# Antibody mutations against a CBM-cenC domain-containing protein

The target was a CBM-cenC domain-containing protein from *Fusarium oxysporum*.

Target sequence, possibly a single domain: MSVSIKSDLAHTGFHSAYWSITNTAQNGYIEQTVTLEQRQLYSLTYWWYIDEDQQPQNFQDCYIGVEQRSVDDSGAYFPDFLQLETPLPLKTWTKQDITFNSETISPAVMKFSIRCLTNAGSGLRIVIDDIHLSKKA

Starting Fv, with heavy (HC) and light (LC) variable domains each numbered sequentially: VH: EVQLVQSGAEVKKPGSSVKVSCKASGYTFTDDYIHWVRQAPGQGLEWIGYIKPDSGYTKYAQKFQGRVTLTSDKSTSTAYMELSSLRSEDTAVYYCARDERGTHYLDVWGQGTTVTVSS VL: DIQMTQSPSSLSASVGDRVTITCRASEHEFAIGSWYQQKPGKVPKLLIYNFLILEEGVPSRFSGSGSGTDFTLTISSLQPEDVATYYCQHFYEGTWTFGQGTRLEIK

All structures and binding effects were computed, and none was measured.

## HC lysine 52 to aspartate, HC histidine 104 to phenylalanine

In the starting design, the initial reference, HC Lys52 of CDR-H2 grazed target Glu85. HC His104 of CDR-H3 packed against target Tyr63 and Phe81 and hydrogen-bonded to the latter's backbone.

The candidate ranked far worse and was dropped. It had no reliable pose. Aspartate may have repelled Glu85, and phenylalanine has no side-chain hydrogen-bonding group, but the two effects could not be separated.

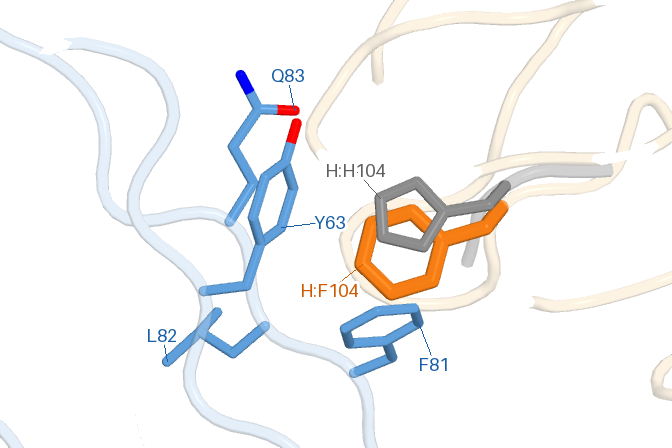
HC histidine 104 to phenylalanine, overlaid on the reference pose near target Tyr63, Phe81 and Gln83, with the old side chain gray, the new one orange and the target blue. Here and below, any dashes link polar atoms that lie close in one sampled model; the description keeps to bonds found in a majority of the models.

## LC phenylalanine 91 to tyrosine

LC Phe91 of CDR-L3 lay against target Tyr63 and Phe81. Computed binding fell sharply with tyrosine, and the reference stood. No convincing complex emerged, perhaps because the added hydroxyl lacked room or a polar partner among these rings.

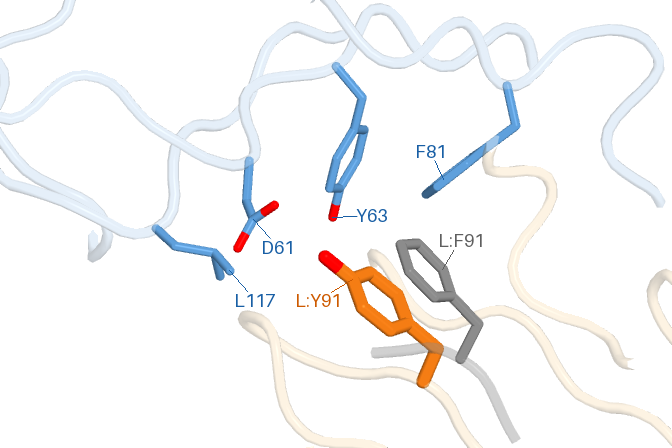
LC phenylalanine 91 to tyrosine, with target Asp61, Tyr63, Phe81 and Leu117.

## LC isoleucine 53 to glutamate

LC Ile53 of CDR-L2 rested on target Tyr77. The glutamate candidate was a much poorer predicted binder and was set aside. Its placement was uncertain; a carboxylate probably suited neither the aromatic surface nor nearby target Glu103.

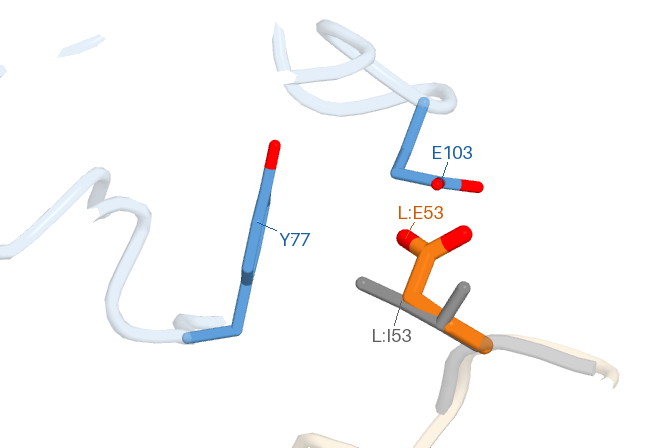
LC isoleucine 53 to glutamate, overlaid on the reference pose beside target Tyr77 and Glu103.

## HC histidine 104 to tyrosine, LC tyrosine 92 to arginine

HC His104 combined packing on target Tyr63 and Phe81 with a backbone hydrogen bond, while LC Tyr92 of CDR-L3 only brushed target Arg115. This candidate ranked better and became the reference.

HC Tyr104 kept the histidine's contacts and added a hydrogen bond to the backbone of target Gln83, plausibly through its longer polar reach. LC Arg92 sat near the like charge of Arg115. Elsewhere, HC Tyr33 gained a hydrogen bond to Gln83, HC Arg101 a salt bridge to target Glu85, and LC Glu93 packing on target Leu117. Neither mutation could be credited alone.

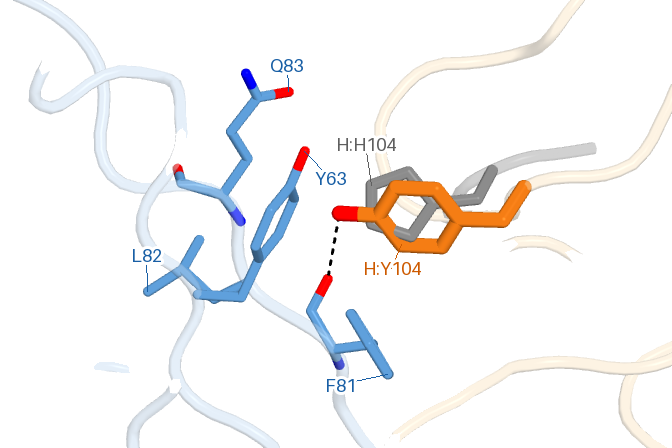
HC histidine 104 to tyrosine, with target Tyr63, Phe81, Leu82 and Gln83.

## HC tyrosine 57 to phenylalanine, LC leucine 52 to isoleucine

HC Tyr57 of CDR-H2 hydrogen-bonded to target Asp61, and LC Leu52 of CDR-L2 packed on target Tyr77, Glu103 and Ile105. Computed binding went down, so neither mutation was kept.

LC Ile52 retained the same partners, but HC Phe57 made no stable contact, and HC Tyr33 lost its bond to target Gln83. The missing hydroxyl was a plausible cause, though altered packing could have contributed.

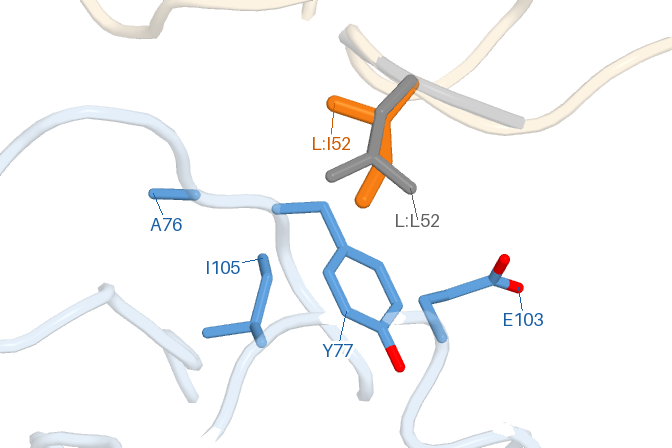
LC leucine 52 to isoleucine, with target Tyr77, Glu103 and Ile105.

## LC glutamate 93 to aspartate

LC Glu93 of CDR-L3 formed a salt bridge with target Arg115 and packed against it and Leu117. Aspartate was expected to enhance affinity and entered the reference. It preserved the salt bridge and the Leu117 contact. No new contact explained the gain, although a shorter chain may lose less freedom on binding.

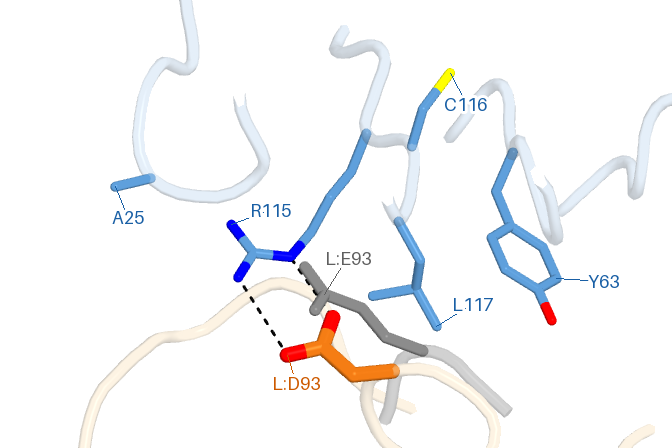
LC glutamate 93 to aspartate, with target Tyr63, Arg115 and Leu117.

## LC phenylalanine 30 to tryptophan, LC leucine 52 to tyrosine

LC Phe30 of CDR-L1 covered target Tyr63, Gly65, Phe81, Ser113 and Arg115, while LC Leu52 met target Tyr77, Glu103 and Ile105. The pair ranked far worse and was discarded. The complex could not be modelled with confidence, and either larger side chain may have overfilled its site.

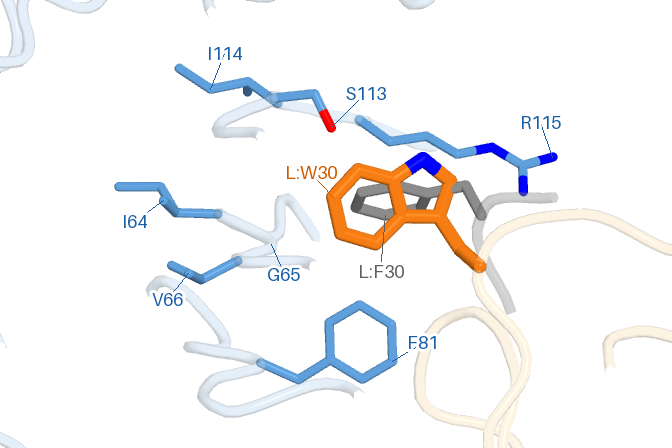
LC phenylalanine 30 to tryptophan, with target Gly65, Phe81, Ser113 and Arg115.

## LC arginine 92 to tyrosine

LC Arg92 had no persistent target contact in the current reference. Restoring the original tyrosine was expected to reduce affinity greatly, so arginine stayed.

The antibody adopted a different pose, with LC Tyr92 on target Tyr77. Arginine thus seemed to help favor the reference arrangement, although its contacts did not reveal how.

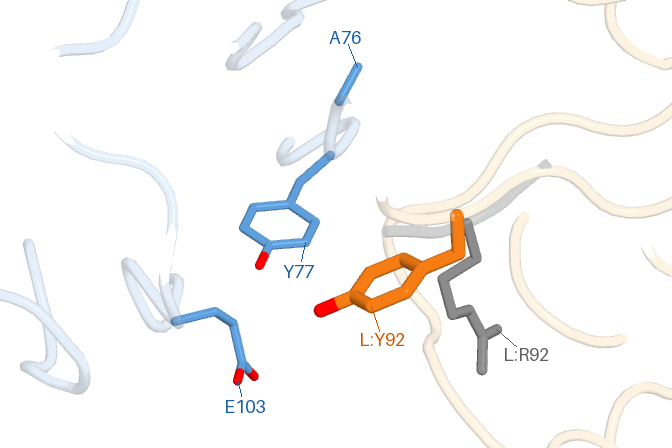
LC arginine 92 to tyrosine near target Ala76, Tyr77 and Glu103, with the reference antibody overlaid on the candidate's pose.

## LC isoleucine 32 to phenylalanine

LC Ile32 of CDR-L1 nestled against target Phe78 and Phe81. With phenylalanine, computed binding dropped steeply, and the mutation was rejected. The pose was unresolved; another ring may have been the wrong shape for this hydrophobic space.

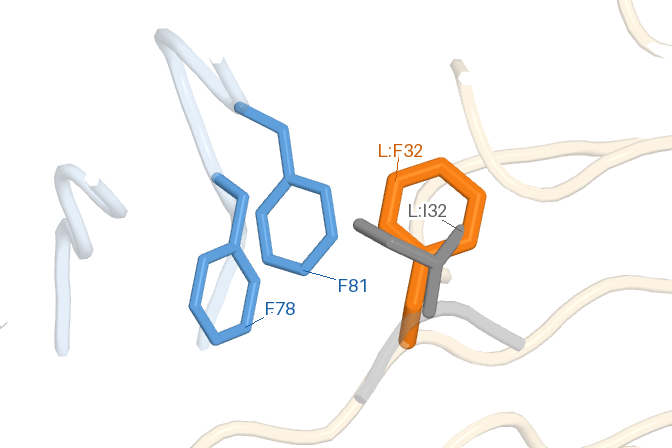
LC isoleucine 32 to phenylalanine, with target Phe78 and Phe81.

## LC alanine 31 to tyrosine, LC asparagine 50 to phenylalanine

LC Ala31 of CDR-L1 skimmed target Phe78 and Phe81. LC Asn50 of CDR-L2 packed on target Tyr77 and Phe78 and hydrogen-bonded to the Phe78 backbone. The candidate was a far poorer predicted binder and went no further. It lacked a dependable pose, possibly through crowding or loss of the asparagine's amide.

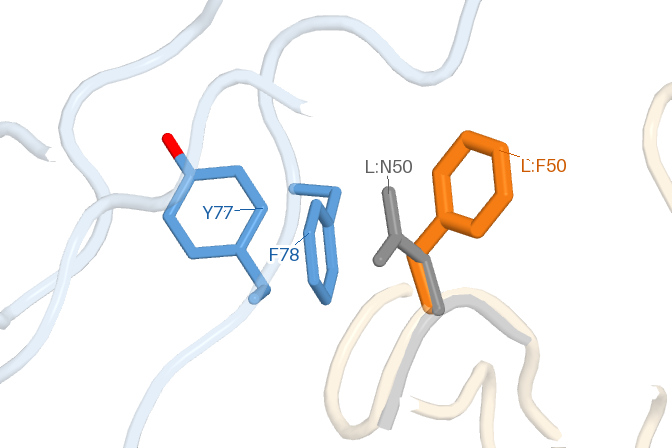
LC asparagine 50 to phenylalanine, overlaid on the reference pose beside target Tyr77 and Phe78.

## LC isoleucine 32 to leucine, LC isoleucine 53 to methionine

LC Ile32 contacted target Phe78 and Phe81, and LC Ile53 contacted target Tyr77. The candidate ranked much worse, and both isoleucines remained.

The replacements kept those partners, and LC Met53 also reached target Glu103, so the contacts did not account for the decline. Isoleucine's branching close to the backbone may have mattered at either site.

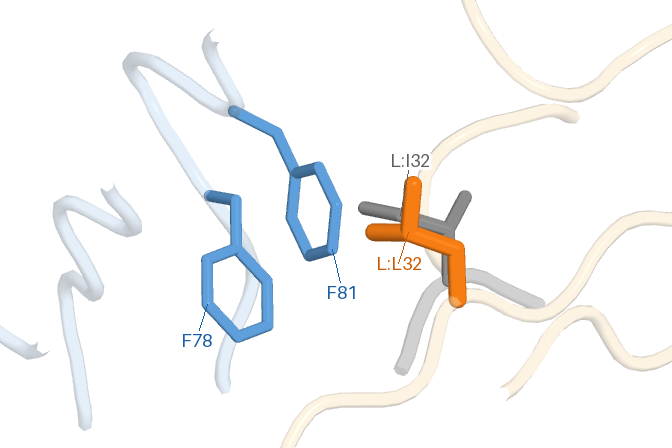
LC isoleucine 32 to leucine, with target Phe78 and Phe81.

## LC phenylalanine 30 to leucine, LC glycine 94 to tyrosine

LC Phe30 spanned the target patch around Gly65, while LC Gly94 of CDR-L3 lightly touched target Tyr63. Computed binding went far down, leaving the reference unchanged. No trustworthy pose was found. Leucine may have covered the patch poorly, or tyrosine may have strained a loop that needed glycine.

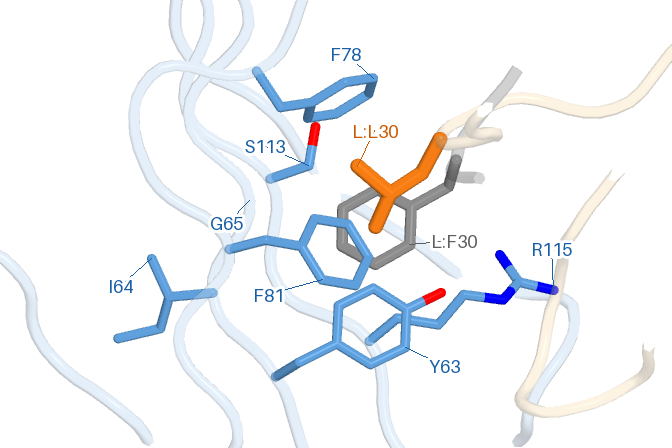
LC phenylalanine 30 to leucine, with target Tyr63, Gly65, Phe81, Ser113 and Arg115.

## LC leucine 52 to glutamine

LC Leu52 leaned on target Tyr77, Glu103 and Ile105. Glutamine was expected to reduce affinity substantially and was not adopted.

It stayed on Tyr77 and hydrogen-bonded to the backbone of target Ala76, but lost the other two contacts. The new bond apparently did not repay the lost packing and the cost of stripping water from an amide.

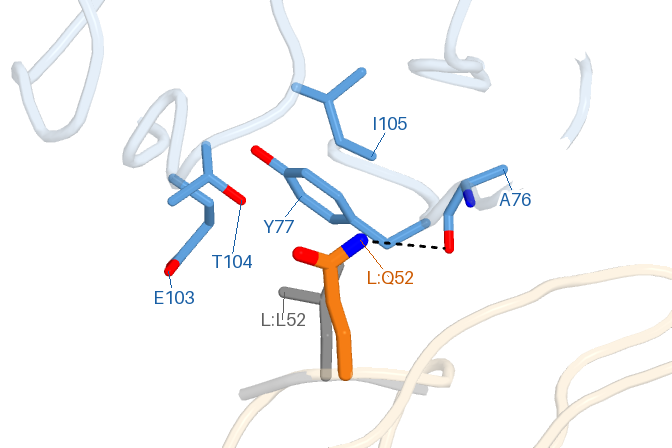
LC leucine 52 to glutamine, with target Ala76, Tyr77, Glu103 and Ile105.

## LC phenylalanine 51 to valine, LC isoleucine 53 to leucine

In CDR-L2, LC Phe51 packed on target Phe78 and LC Ile53 on target Tyr77. This candidate ranked far below the reference and was dropped. Its binding mode was uncertain. Both replacements were hydrophobic, suggesting that size or shape mattered at one or both positions.

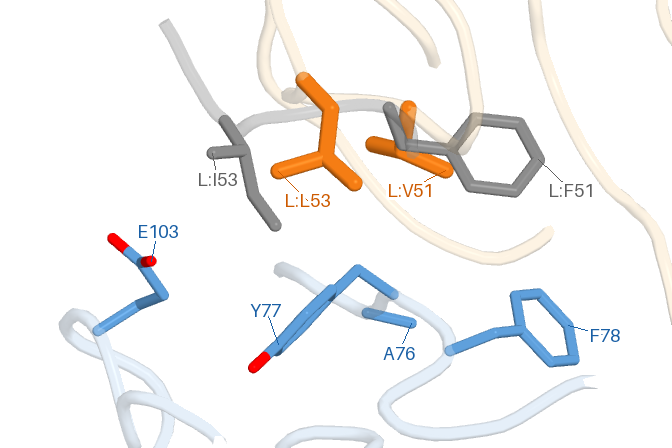
LC phenylalanine 51 to valine and LC isoleucine 53 to leucine, with target Tyr77 and Phe78.

## LC alanine 31 to serine, LC asparagine 50 to arginine

LC Ala31 sat at the edge of target Phe78 and Phe81, while LC Asn50 held the Phe78 backbone and touched target Tyr77. The result was a much poorer predicted binder, and neither mutation was retained. No clear pose formed. Arginine may have been too long to reproduce the backbone bond, or serine too polar beside the rings.

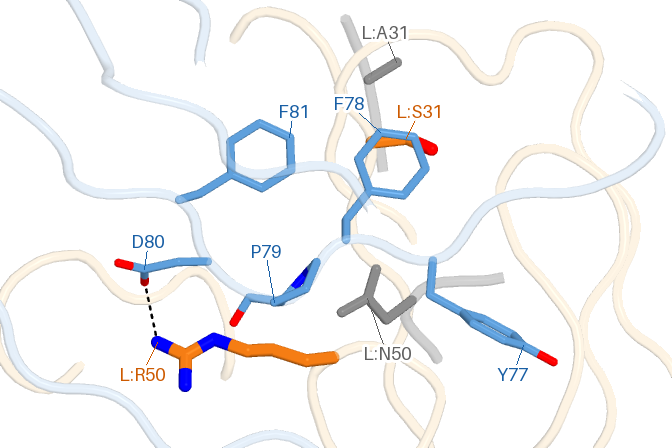
LC alanine 31 to serine and LC asparagine 50 to arginine, with target Tyr77, Phe78 and Phe81.

## HC tyrosine 57 to arginine, LC aspartate 93 to leucine

HC Tyr57 no longer made a consistent contact in this reference. LC Asp93 paired with target Arg115 and touched target Leu117. Computed binding went up, and the candidate became the reference.

HC Arg57 formed a salt bridge with target Asp61. LC Leu93 gave up the ion pair but packed on target Tyr63, Arg115 and Leu117. HC Arg101 gained packing on target Glu85, while LC Ile53 lost its contact with target Tyr77. The new charge pair, the broader nonpolar contact or both could have produced the gain.

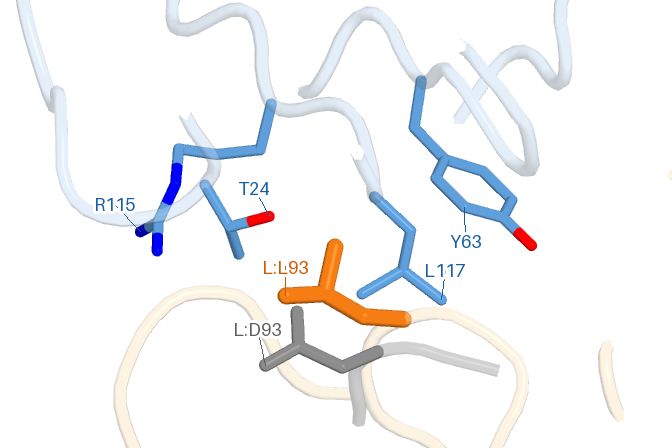
LC aspartate 93 to leucine, with target Tyr63, Arg115 and Leu117.

## LC glutamate 29 to histidine, LC phenylalanine 30 to leucine

In CDR-L1, LC Glu29 formed a salt bridge with target Arg115, which neighboring LC Phe30 touched along with the patch around target Gly65. The candidate ranked far worse and was discarded. It could not be placed reliably, perhaps because it had lost an acid, a ring or both from this site.

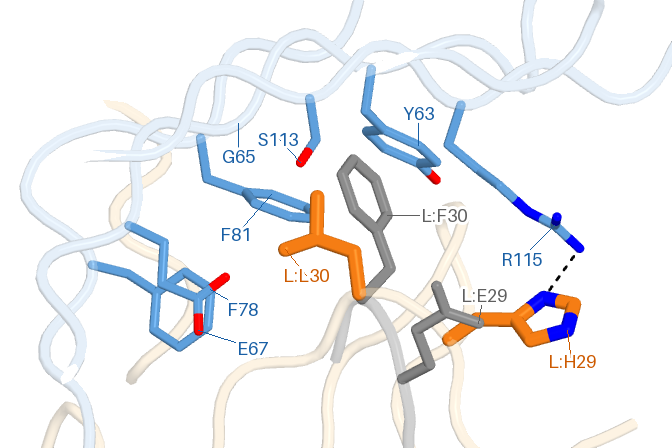
LC glutamate 29 to histidine and LC phenylalanine 30 to leucine, with target Tyr63, Gly65, Phe81 and Arg115.

## The best design and the target's preferences

The best design carried HC tyrosine 57 to arginine, HC histidine 104 to tyrosine, LC tyrosine 92 to arginine and LC glutamate 93 to leucine. It ranked far better than the start, with a confidently predicted interface.

Its sequence was: VH: EVQLVQSGAEVKKPGSSVKVSCKASGYTFTDDYIHWVRQAPGQGLEWIGYIKPDSGRTKYAQKFQGRVTLTSDKSTSTAYMELSSLRSEDTAVYYCARDERGTYYLDVWGQGTTVTVSS VL: DIQMTQSPSSLSASVGDRVTITCRASEHEFAIGSWYQQKPGKVPKLLIYNFLILEEGVPSRFSGSGSGTDFTLTISSLQPEDVATYYCQHFRLGTWTFGQGTRLEIK

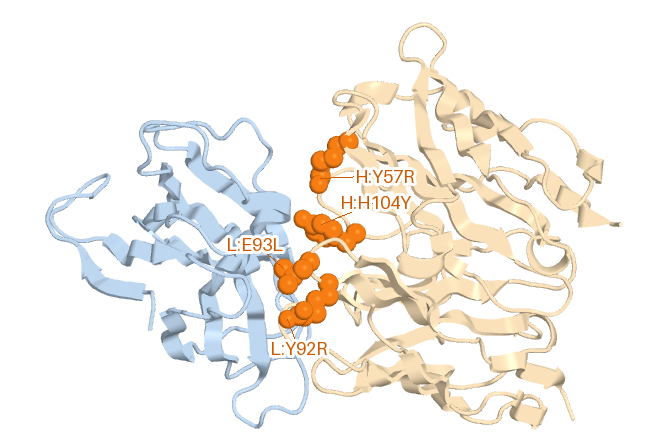
The final complex, with the target pale blue, the antibody pale orange and side chains that differ from the start as orange spheres.

The predictions favored closely fitted side chains on the target's aromatic surface around Tyr63, Phe78 and Phe81: phenylalanine at LC 30, 51 and 91, and isoleucine at LC 32. Leucine at LC 52 suited target Tyr77 and Glu103, and isoleucine remained preferred at LC 53. HC Tyr104 and LC Asn50 combined packing with hydrogen bonds to the target's backbone.

Around this core, the favored design set HC Arg57 and Lys59 against target Asp61, HC Tyr33 against target Gln83, HC Arg101 against target Glu85 and LC Glu29 against target Arg115. LC 93 accepted a short acid or, alongside HC Arg57, leucine. Arginine was preferred to tyrosine at LC 92, despite the nearby like charge.

The predictions argued against enlarging LC 32 or 91 and against glutamine at LC 52 or glutamate at LC 53. Every candidate that replaced LC Phe30 or Asn50 also fared badly, though always with a second mutation. Even conservative swaps in the hydrophobic core were risky, so shape appeared to matter as much as chemical class.